# Side-chain chemistry at a nanobody interface with a Leucobacter DUF2017 protein

A helical surface crowded with charges poses an awkward chemical problem. Its charged groups are already well solvated by water, so a binder must replace that solvation with suitable partners while also covering the apolar side chains between them. The site examined here, on a DUF2017 domain-containing protein from Leucobacter, was of this kind: rich in aspartate and glutamate, interrupted by arginines, and dotted with leucines and aromatic rings. All structures were computer models, and all effects on binding were predicted from them rather than measured.

Target sequence (possibly one domain of the protein): MNLTTERLLQLRADARLERETILEYRVRGGQDPAIAFEEVPELDDFVVAALRDELLEDRGQLAEYGLARLAARSSSDDAAIHQGNADRVEFELLREIADTVPELAVAVWRAAGKLTID

Starting nanobody sequence: QVQLQESGGGLVQPGGSLRLSCAASGSDFRRYRFGWYRQAPGKQRELVAAIRGSGRTTYADSVKGRFTISRDNAKNTVYLQMNSLKPEDTAVYYCTARRLLSEDRYWGQGTQVTVSS

Numbering runs sequentially along each chain, without an antibody scheme. Substitutions always refer to the binder, and each variant was built on and compared with the best design so far, called the template.

## Charged contacts of the three loops

In the starting model, the binder's CDR1 lay against target Thr21 to Arg28, and its CDR2 faced target Asp14, Glu54 and Glu57. CDR3 stretched from target Phe46 to Arg73, with framework side chains resting on target Leu62, Ala63 and Leu67.

The first variant, R33I/S54N/R105K, was predicted to be strongly unfavorable for binding. Binder Arg33 had formed salt bridges with target Glu18 and Asp53, which isoleucine cannot do, and binder Ser54 had hydrogen-bonded to target Asp14. Lysine at 105 preserved a positive charge that had lain near target Arg52. No reliable binding mode emerged, so the new contacts were unknown.

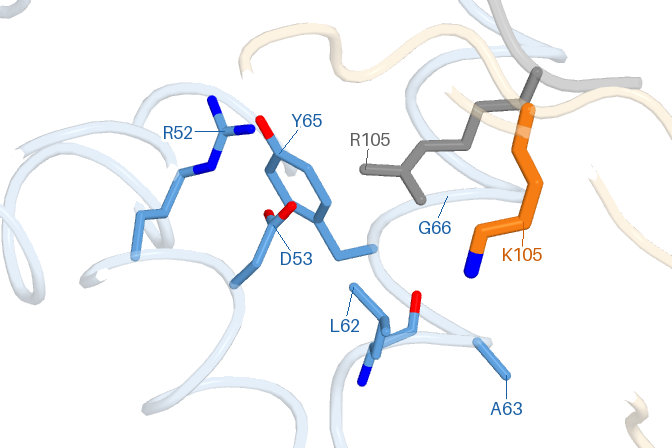
R105K laid onto the earlier design's pose near target Arg52, Tyr65 and Gly66, with the old side chain gray, the new one orange and target residues blue. Each close-up shows one of several predicted models, with close polar atoms joined by dashes; some don't hold up in repeat predictions, and the text doesn't count them.

For the R31Y/S54N/D104E variant, the interface was computed to bind far worse. Binder Arg31 had lain across target Thr21, Ile22 and Tyr25, while binder Asp104 had paired with target Arg73. Each replacement was larger or more rigid than the original, but the complex could not be modelled with confidence and no single cause stood out.

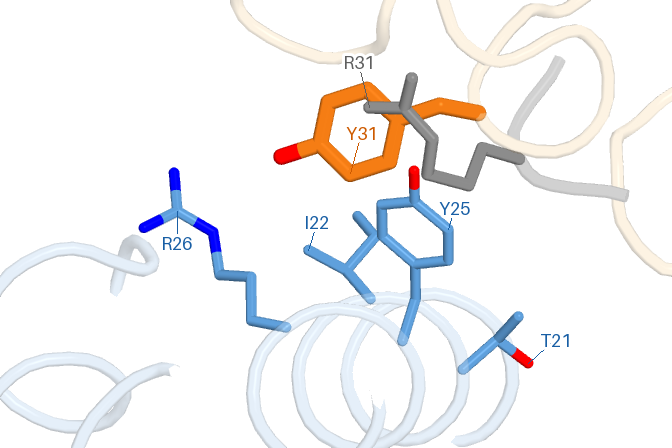
R31Y beside target Thr21, Ile22 and Tyr25.

With T58D/R99P/L100F applied, predicted binding was greatly reduced, and the binder's placement was uncertain. Binder Leu100 had nestled among target Glu18, Phe46, Ala49 and Ala50, where a ring may have been too bulky. Aspartate at 58 could also have repelled nearby target Glu57, and proline at 99, replacing an arginine that only brushed target Ile22, would have constrained CDR3.

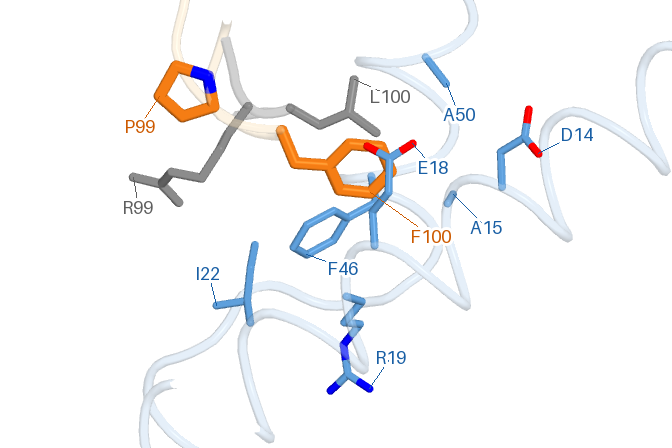
L100F and R99P laid onto the earlier design's pose near target Glu18, Ile22, Phe46 and Ala50.

When the binder took on R30S/D104N, the result was a large predicted loss of binding. Binder Arg30 had paired with target Glu24, despite lying near target Arg28, and binder Asp104 with target Arg73. Neutralizing them plausibly loosened opposite ends of the interface, although no dependable model was available to show it. The starting design remained the template.

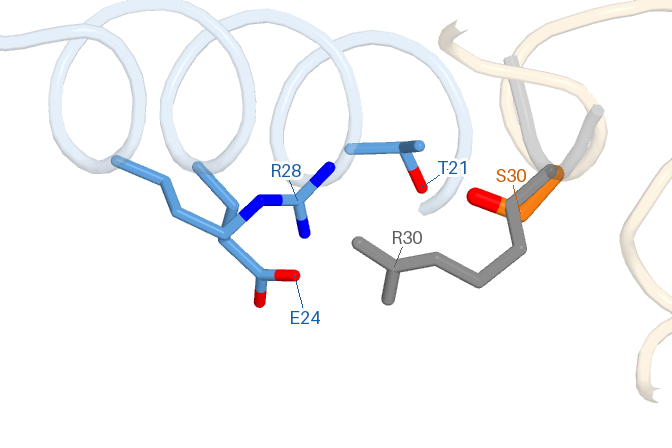
R30S laid onto the earlier design's pose near target Thr21, Glu24 and Arg28.

## The central carboxylates and their neighbors

Upon D28E/T58N/R105S, the complex was predicted to form more readily, and this variant became the template. The longer binder Glu28 stayed against target Tyr25 and reached target Arg28 in a new salt bridge. Binder Asn58, like the threonine before it, only grazed target Glu57. Serine at 105 gave up the arginine's contact with target Gly66 but removed a positive charge from beside target Arg52. Either the new ion pair or the relief of repulsion could have helped.

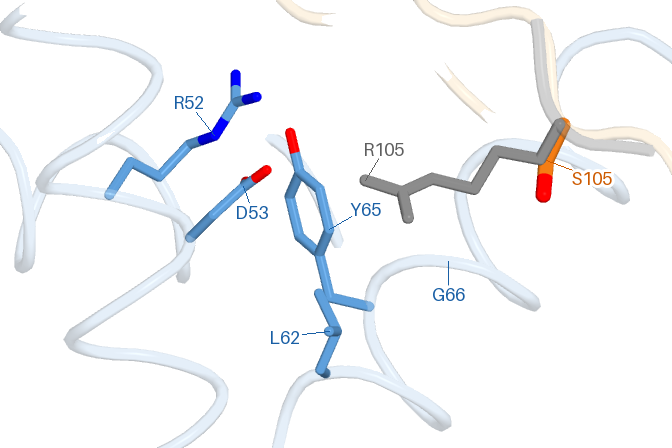
R105S near target Arg52, Tyr65 and Gly66.

Once the binder acquired R33G/S54T/L100R, the complex was expected to be much less stable, and no credible arrangement was found. Glycine eliminated the side chain that had bridged target Glu18 and Asp53, and threonine added a branch beside target Asp14. Arginine at 100 brought a charge to the largely apolar surface of target Phe46, Ala49 and Ala50, where desolvating it would probably be costly.

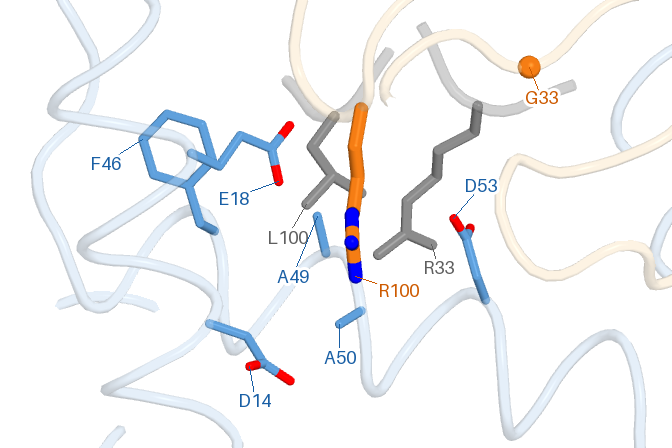
L100R and R33G near target Glu18, Phe46, Ala50 and Asp53.

R52Q/S54H/R98D was strongly unfavorable in the prediction, again without a trustworthy structure. The binder's own Arg52 had paired with target Glu54 and Glu57, and binder Arg98 with target Asp53. Neutralizing one and reversing the other presumably left this acidic patch poorly compensated, even though Arg98 had also lain near the like charge of target Arg52. Histidine meanwhile displaced the serine bonded to target Asp14.

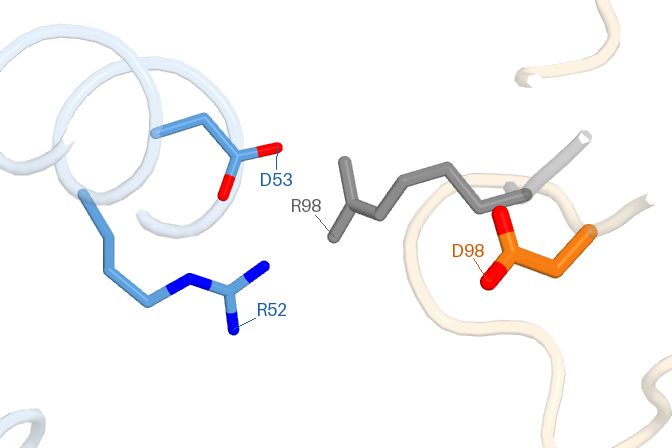
R98D beside target Arg52 and Asp53.

The R30K/R33H/S54R variant was modelled as binding far worse, with no well-defined complex. Lysine kept the charge facing target Glu24, but histidine, shorter than arginine and mostly neutral, was unlikely to span target Glu18 and Asp53. Arginine at 54 offered a complementary charge to target Asp14, though perhaps too much bulk for a position that had held serine.

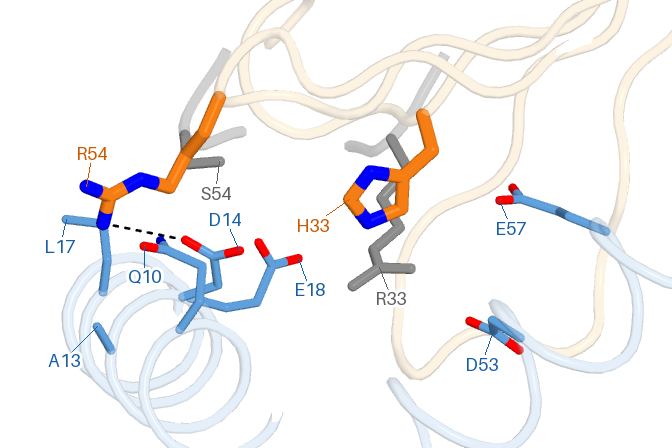
R33H and S54R near target Asp14, Glu18, Asp53 and Glu57.

## The CDR3 flank and the outer contacts

With E103H/S105R applied, computed binding was sharply reduced. Binder His103 stayed against target Arg69 but lost the glutamate's salt bridge to target Arg73. Binder Arg105 covered target Tyr65 and Gly66, at the price of returning a positive charge to the vicinity of target Arg52. Binder Arg98 moved away from that arginine and paired with target Glu57, yet the variant as a whole probably suited this basic stretch of the target less well.

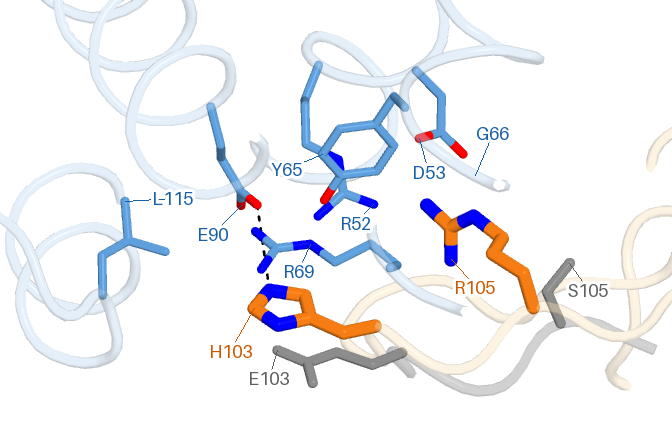
E103H and S105R near target Arg52, Tyr65, Gly66 and Arg69.

Giving the binder E28D/N58T/E103H produced a predicted improvement in binding, and a new template. Positions 28 and 58 reverted to their starting residues, which sacrificed the salt bridge to target Arg28. Binder His103 remained on target Arg69 and traded the ion pair with target Arg73 for a hydrogen bond to target Glu90, while the backbone of binder Leu100 bonded to target Arg52. Histidine at 103 was therefore compatible with a gain, which cast suspicion on Arg105 in the preceding variant, although the two also differed at 28 and 58.

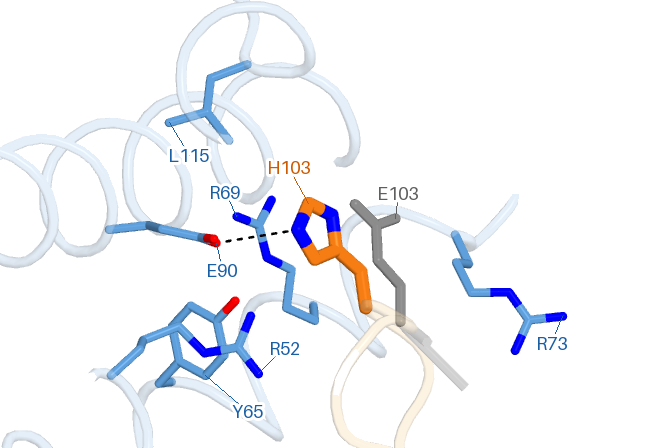
E103H near target Arg69, Arg73 and Glu90.

Upon R31K/D104N/S105I, the complex was expected to form less readily. Binder Lys31 only skimmed target Thr21, Ile22 and Tyr25, which the arginine had covered. Binder Asn104 still touched target Arg73, but through a neutral hydrogen bond in place of a salt bridge. Binder Ile105 made closer contact with target Gly66 than serine had, apparently without offsetting the other changes.

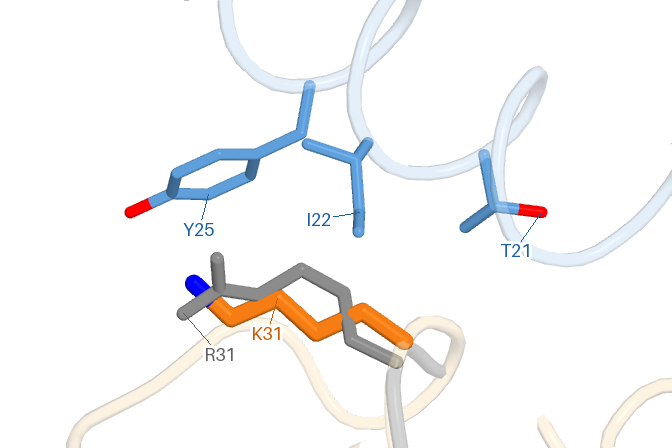
R31K beside target Thr21, Ile22 and Tyr25.

After the binder acquired D28N/R56Y/S105R, the complex was predicted to be far less stable and could not be reliably placed. Binder Arg56 had rested on target Gln10 and paired with target Asp14 and Glu54, a charge match that tyrosine cannot supply. The variant also neutralized the aspartate lying on target Tyr25 and restored the arginine at 105 that had earlier approached target Arg52.

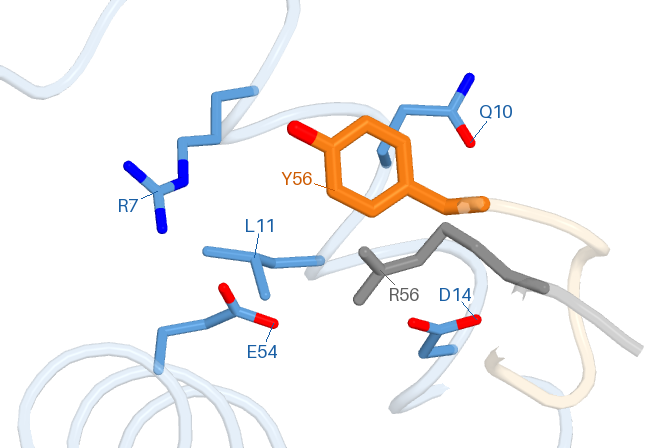
R56Y near target Gln10, Asp14 and Glu54.

R31S/H103G was computed to be strongly favorable, and it became the template. Both substitutions removed contacts: binder Ser31 merely brushed target Thr21 and Ile22, and binder Gly103 gave up the histidine's packing on target Arg69 and its bond to target Glu90. Their neighbors rearranged, however. Binder Arg98 met target Leu62, Leu100 shifted from target Glu18 to Asp53, and Asp104 settled on target Arg69, while Leu101 left target Asp45. Less bulk, or the backbone freedom of glycine, may have let CDR3 seat better, but the two contributions were not separated.

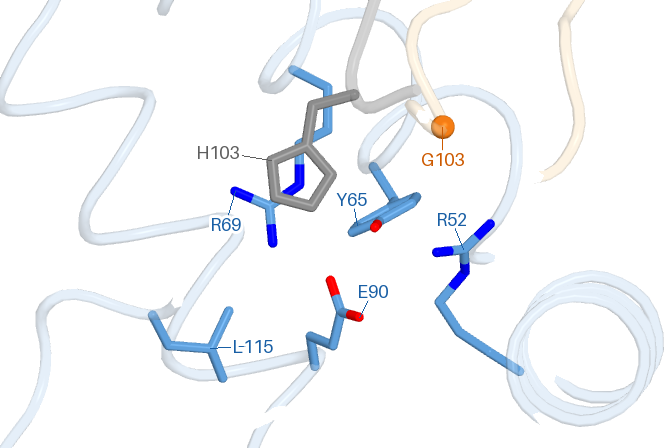
H103G near target Arg52, Tyr65, Arg69 and Glu90.

## The apolar patch and its charged rim

For the D28S/R56K/L101D variant, modelled binding was far worse. Binder Ser28 still lay on target Tyr25, but Lys56 paired only with target Asp14, losing Glu54 and Gln10. Lysine lacks the broad guanidinium group that lets arginine engage several partners. Binder Asp101 lost the leucine's contact with target Pro41 and set a carboxylate against target Phe46, a likely mismatch.

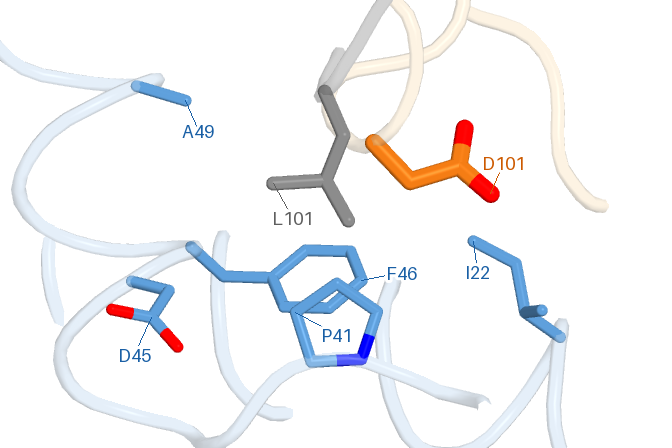
L101D near target Pro41, Asp45 and Phe46.

With R56F/R98L/D104S applied, predicted binding fell steeply. Binder Phe56 lay against target Arg7 and Gln10 but abandoned Asp14 and Glu54. Binder Leu98 retained target Leu62 and ended the repulsion with target Arg52, while forfeiting the salt bridge to target Asp53. Binder Ser104 offered target Arg73 only a hydrogen bond. Packing and neutral bonds seemed poor replacements for these ion pairs.

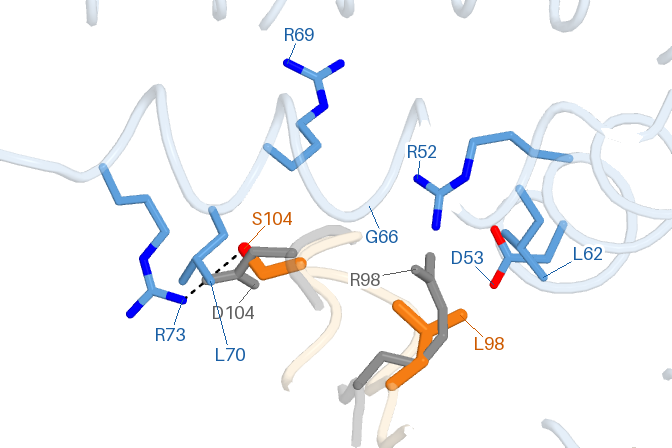
D104S and R98L near target Asp53, Leu62, Leu70 and Arg73.

Introducing R33M/L101V led to a large computed loss of binding. Binder Met33 left target Glu18 and made only glancing contact with Asp53, whereas binder Val101 kept target Pro41 and Phe46 and added Asp45. The whole nanobody shifted, and its Arg30 parted from target Glu24. This suggested that Arg33 had helped fix the orientation, although the shorter valine may have contributed.

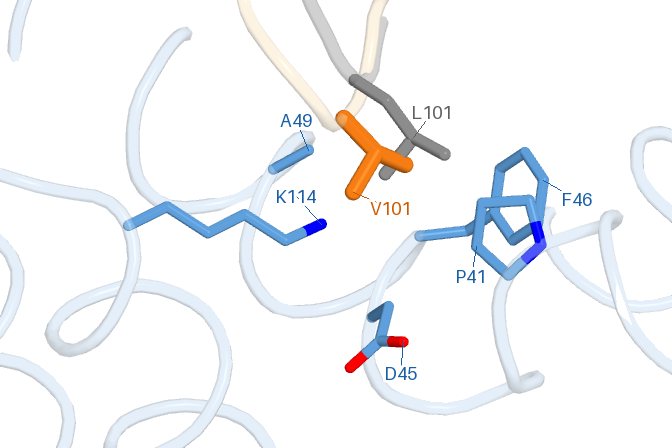
L101V near target Pro41, Asp45 and Phe46.

Upon R30K/S31K/R33S, the complex was predicted to form much less readily. Binder Lys30 lost target Glu24 and Thr21 yet stayed near the like charge of target Arg28. Binder Ser33 had no lasting partner, and Lys31 only grazed target Glu18, Thr21 and Tyr25. Positive charge elsewhere in CDR1 apparently could not stand in for well-placed arginines.

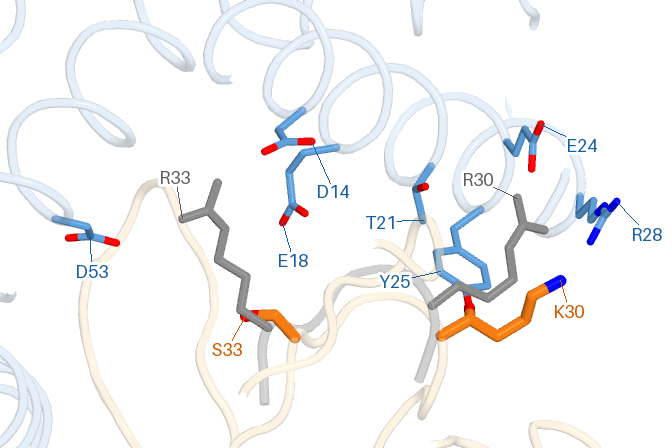
R30K and R33S near target Glu18, Glu24, Arg28 and Asp53.

With the binder carrying D28L/D104E, the complex was expected to be about as stable as before, and the template was kept. Binder Leu28 rested on target Tyr25 as aspartate had, suggesting that this contact needed no charge. Binder Glu104 preserved the salt bridge to target Arg73 and the packing on target Arg69 and Leu70, so either acidic side chain appeared acceptable in this background.

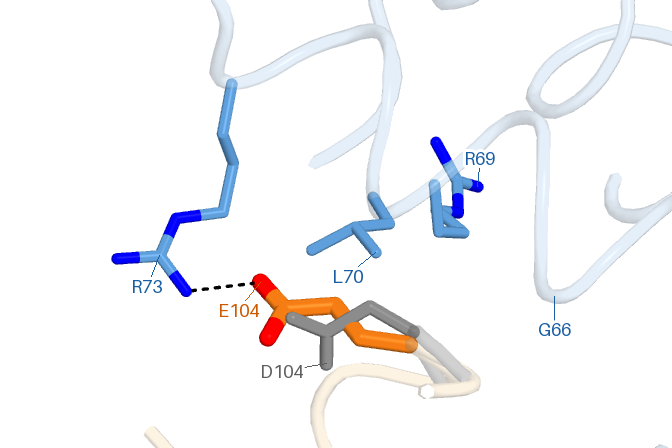
D104E beside target Arg69, Leu70 and Arg73.

L101P/G103F/D104G was predicted to be unfavorable. Binder Pro101 kept target Pro41 and Phe46, and Phe103 spread across target Arg52, Asp53, Leu62, Tyr65, Gly66 and Arg69. However, binder Gly104 could not pair with target Arg73, and binder Leu100 lost both its backbone bond to target Arg52 and its contact with Asp53. The broad aromatic contact seemingly did not repay these losses.

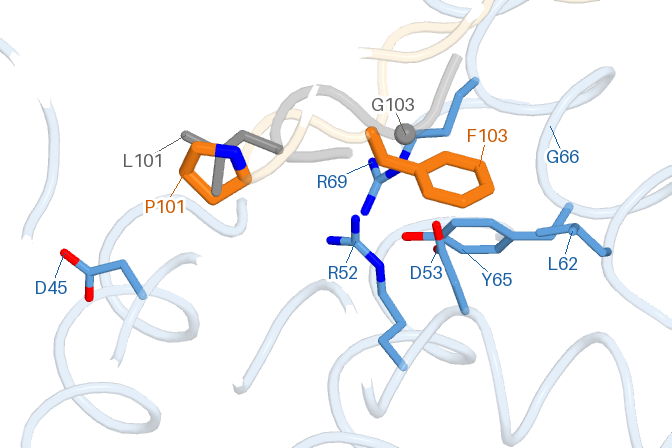
G103F and L101P near target Asp45, Arg52, Tyr65 and Arg69.

## What the target asked of a binder

The best design was the template established by R31S/H103G. It differed from the start by R31S/E103G/R105S, had a confidently modelled interface, and was predicted to bind far better. In it, binder Ser105 lay against target Gly66 and formed a hydrogen bond between the two backbones.

Final nanobody sequence: QVQLQESGGGLVQPGGSLRLSCAASGSDFRSYRFGWYRQAPGKQRELVAAIRGSGRTTYADSVKGRFTISRDNAKNTVYLQMNSLKPEDTAVYYCTARRLLSGDSYWGQGTQVTVSS

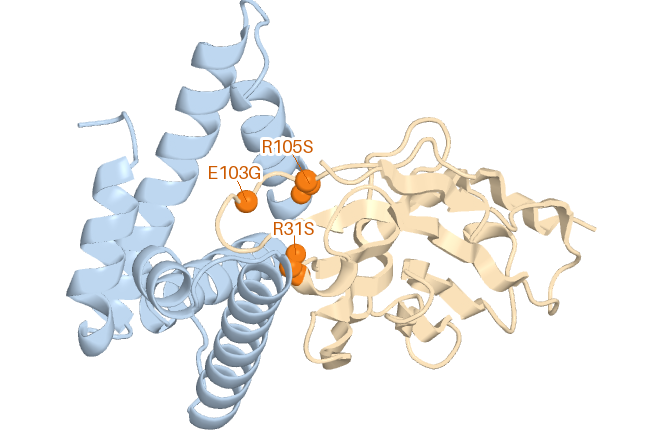
The whole final complex, with the target pale blue, the binder pale orange and the side chains that differ from the start as orange spheres.

Because substitutions always came in groups, the preferences at individual positions remained inferences. The predictions favored binder arginines facing the target's carboxylates: Arg30 for Glu24, Arg33 for Glu18 and Asp53, Arg52 for Glu54 and Glu57, Arg56 for Asp14 and Glu54, and Arg98 for Asp53. Every variant that replaced one of them, even with lysine, was predicted to bind far worse. The same held for replacing binder Ser54, whose small hydroxyl side chain bonded to target Asp14.

The models also favored leucines at binder positions 100 and 101, over the apolar patch around target Phe46, and an acidic residue at 104 opposite target Arg73. Binder position 28 appeared tolerant, while small residues at 31, 103 and 105 accompanied the best predicted binding. The predictions argued against a positive charge at 105 near target Arg52, against charged side chains on the apolar patch, and against trading the central salt bridges for extra packing.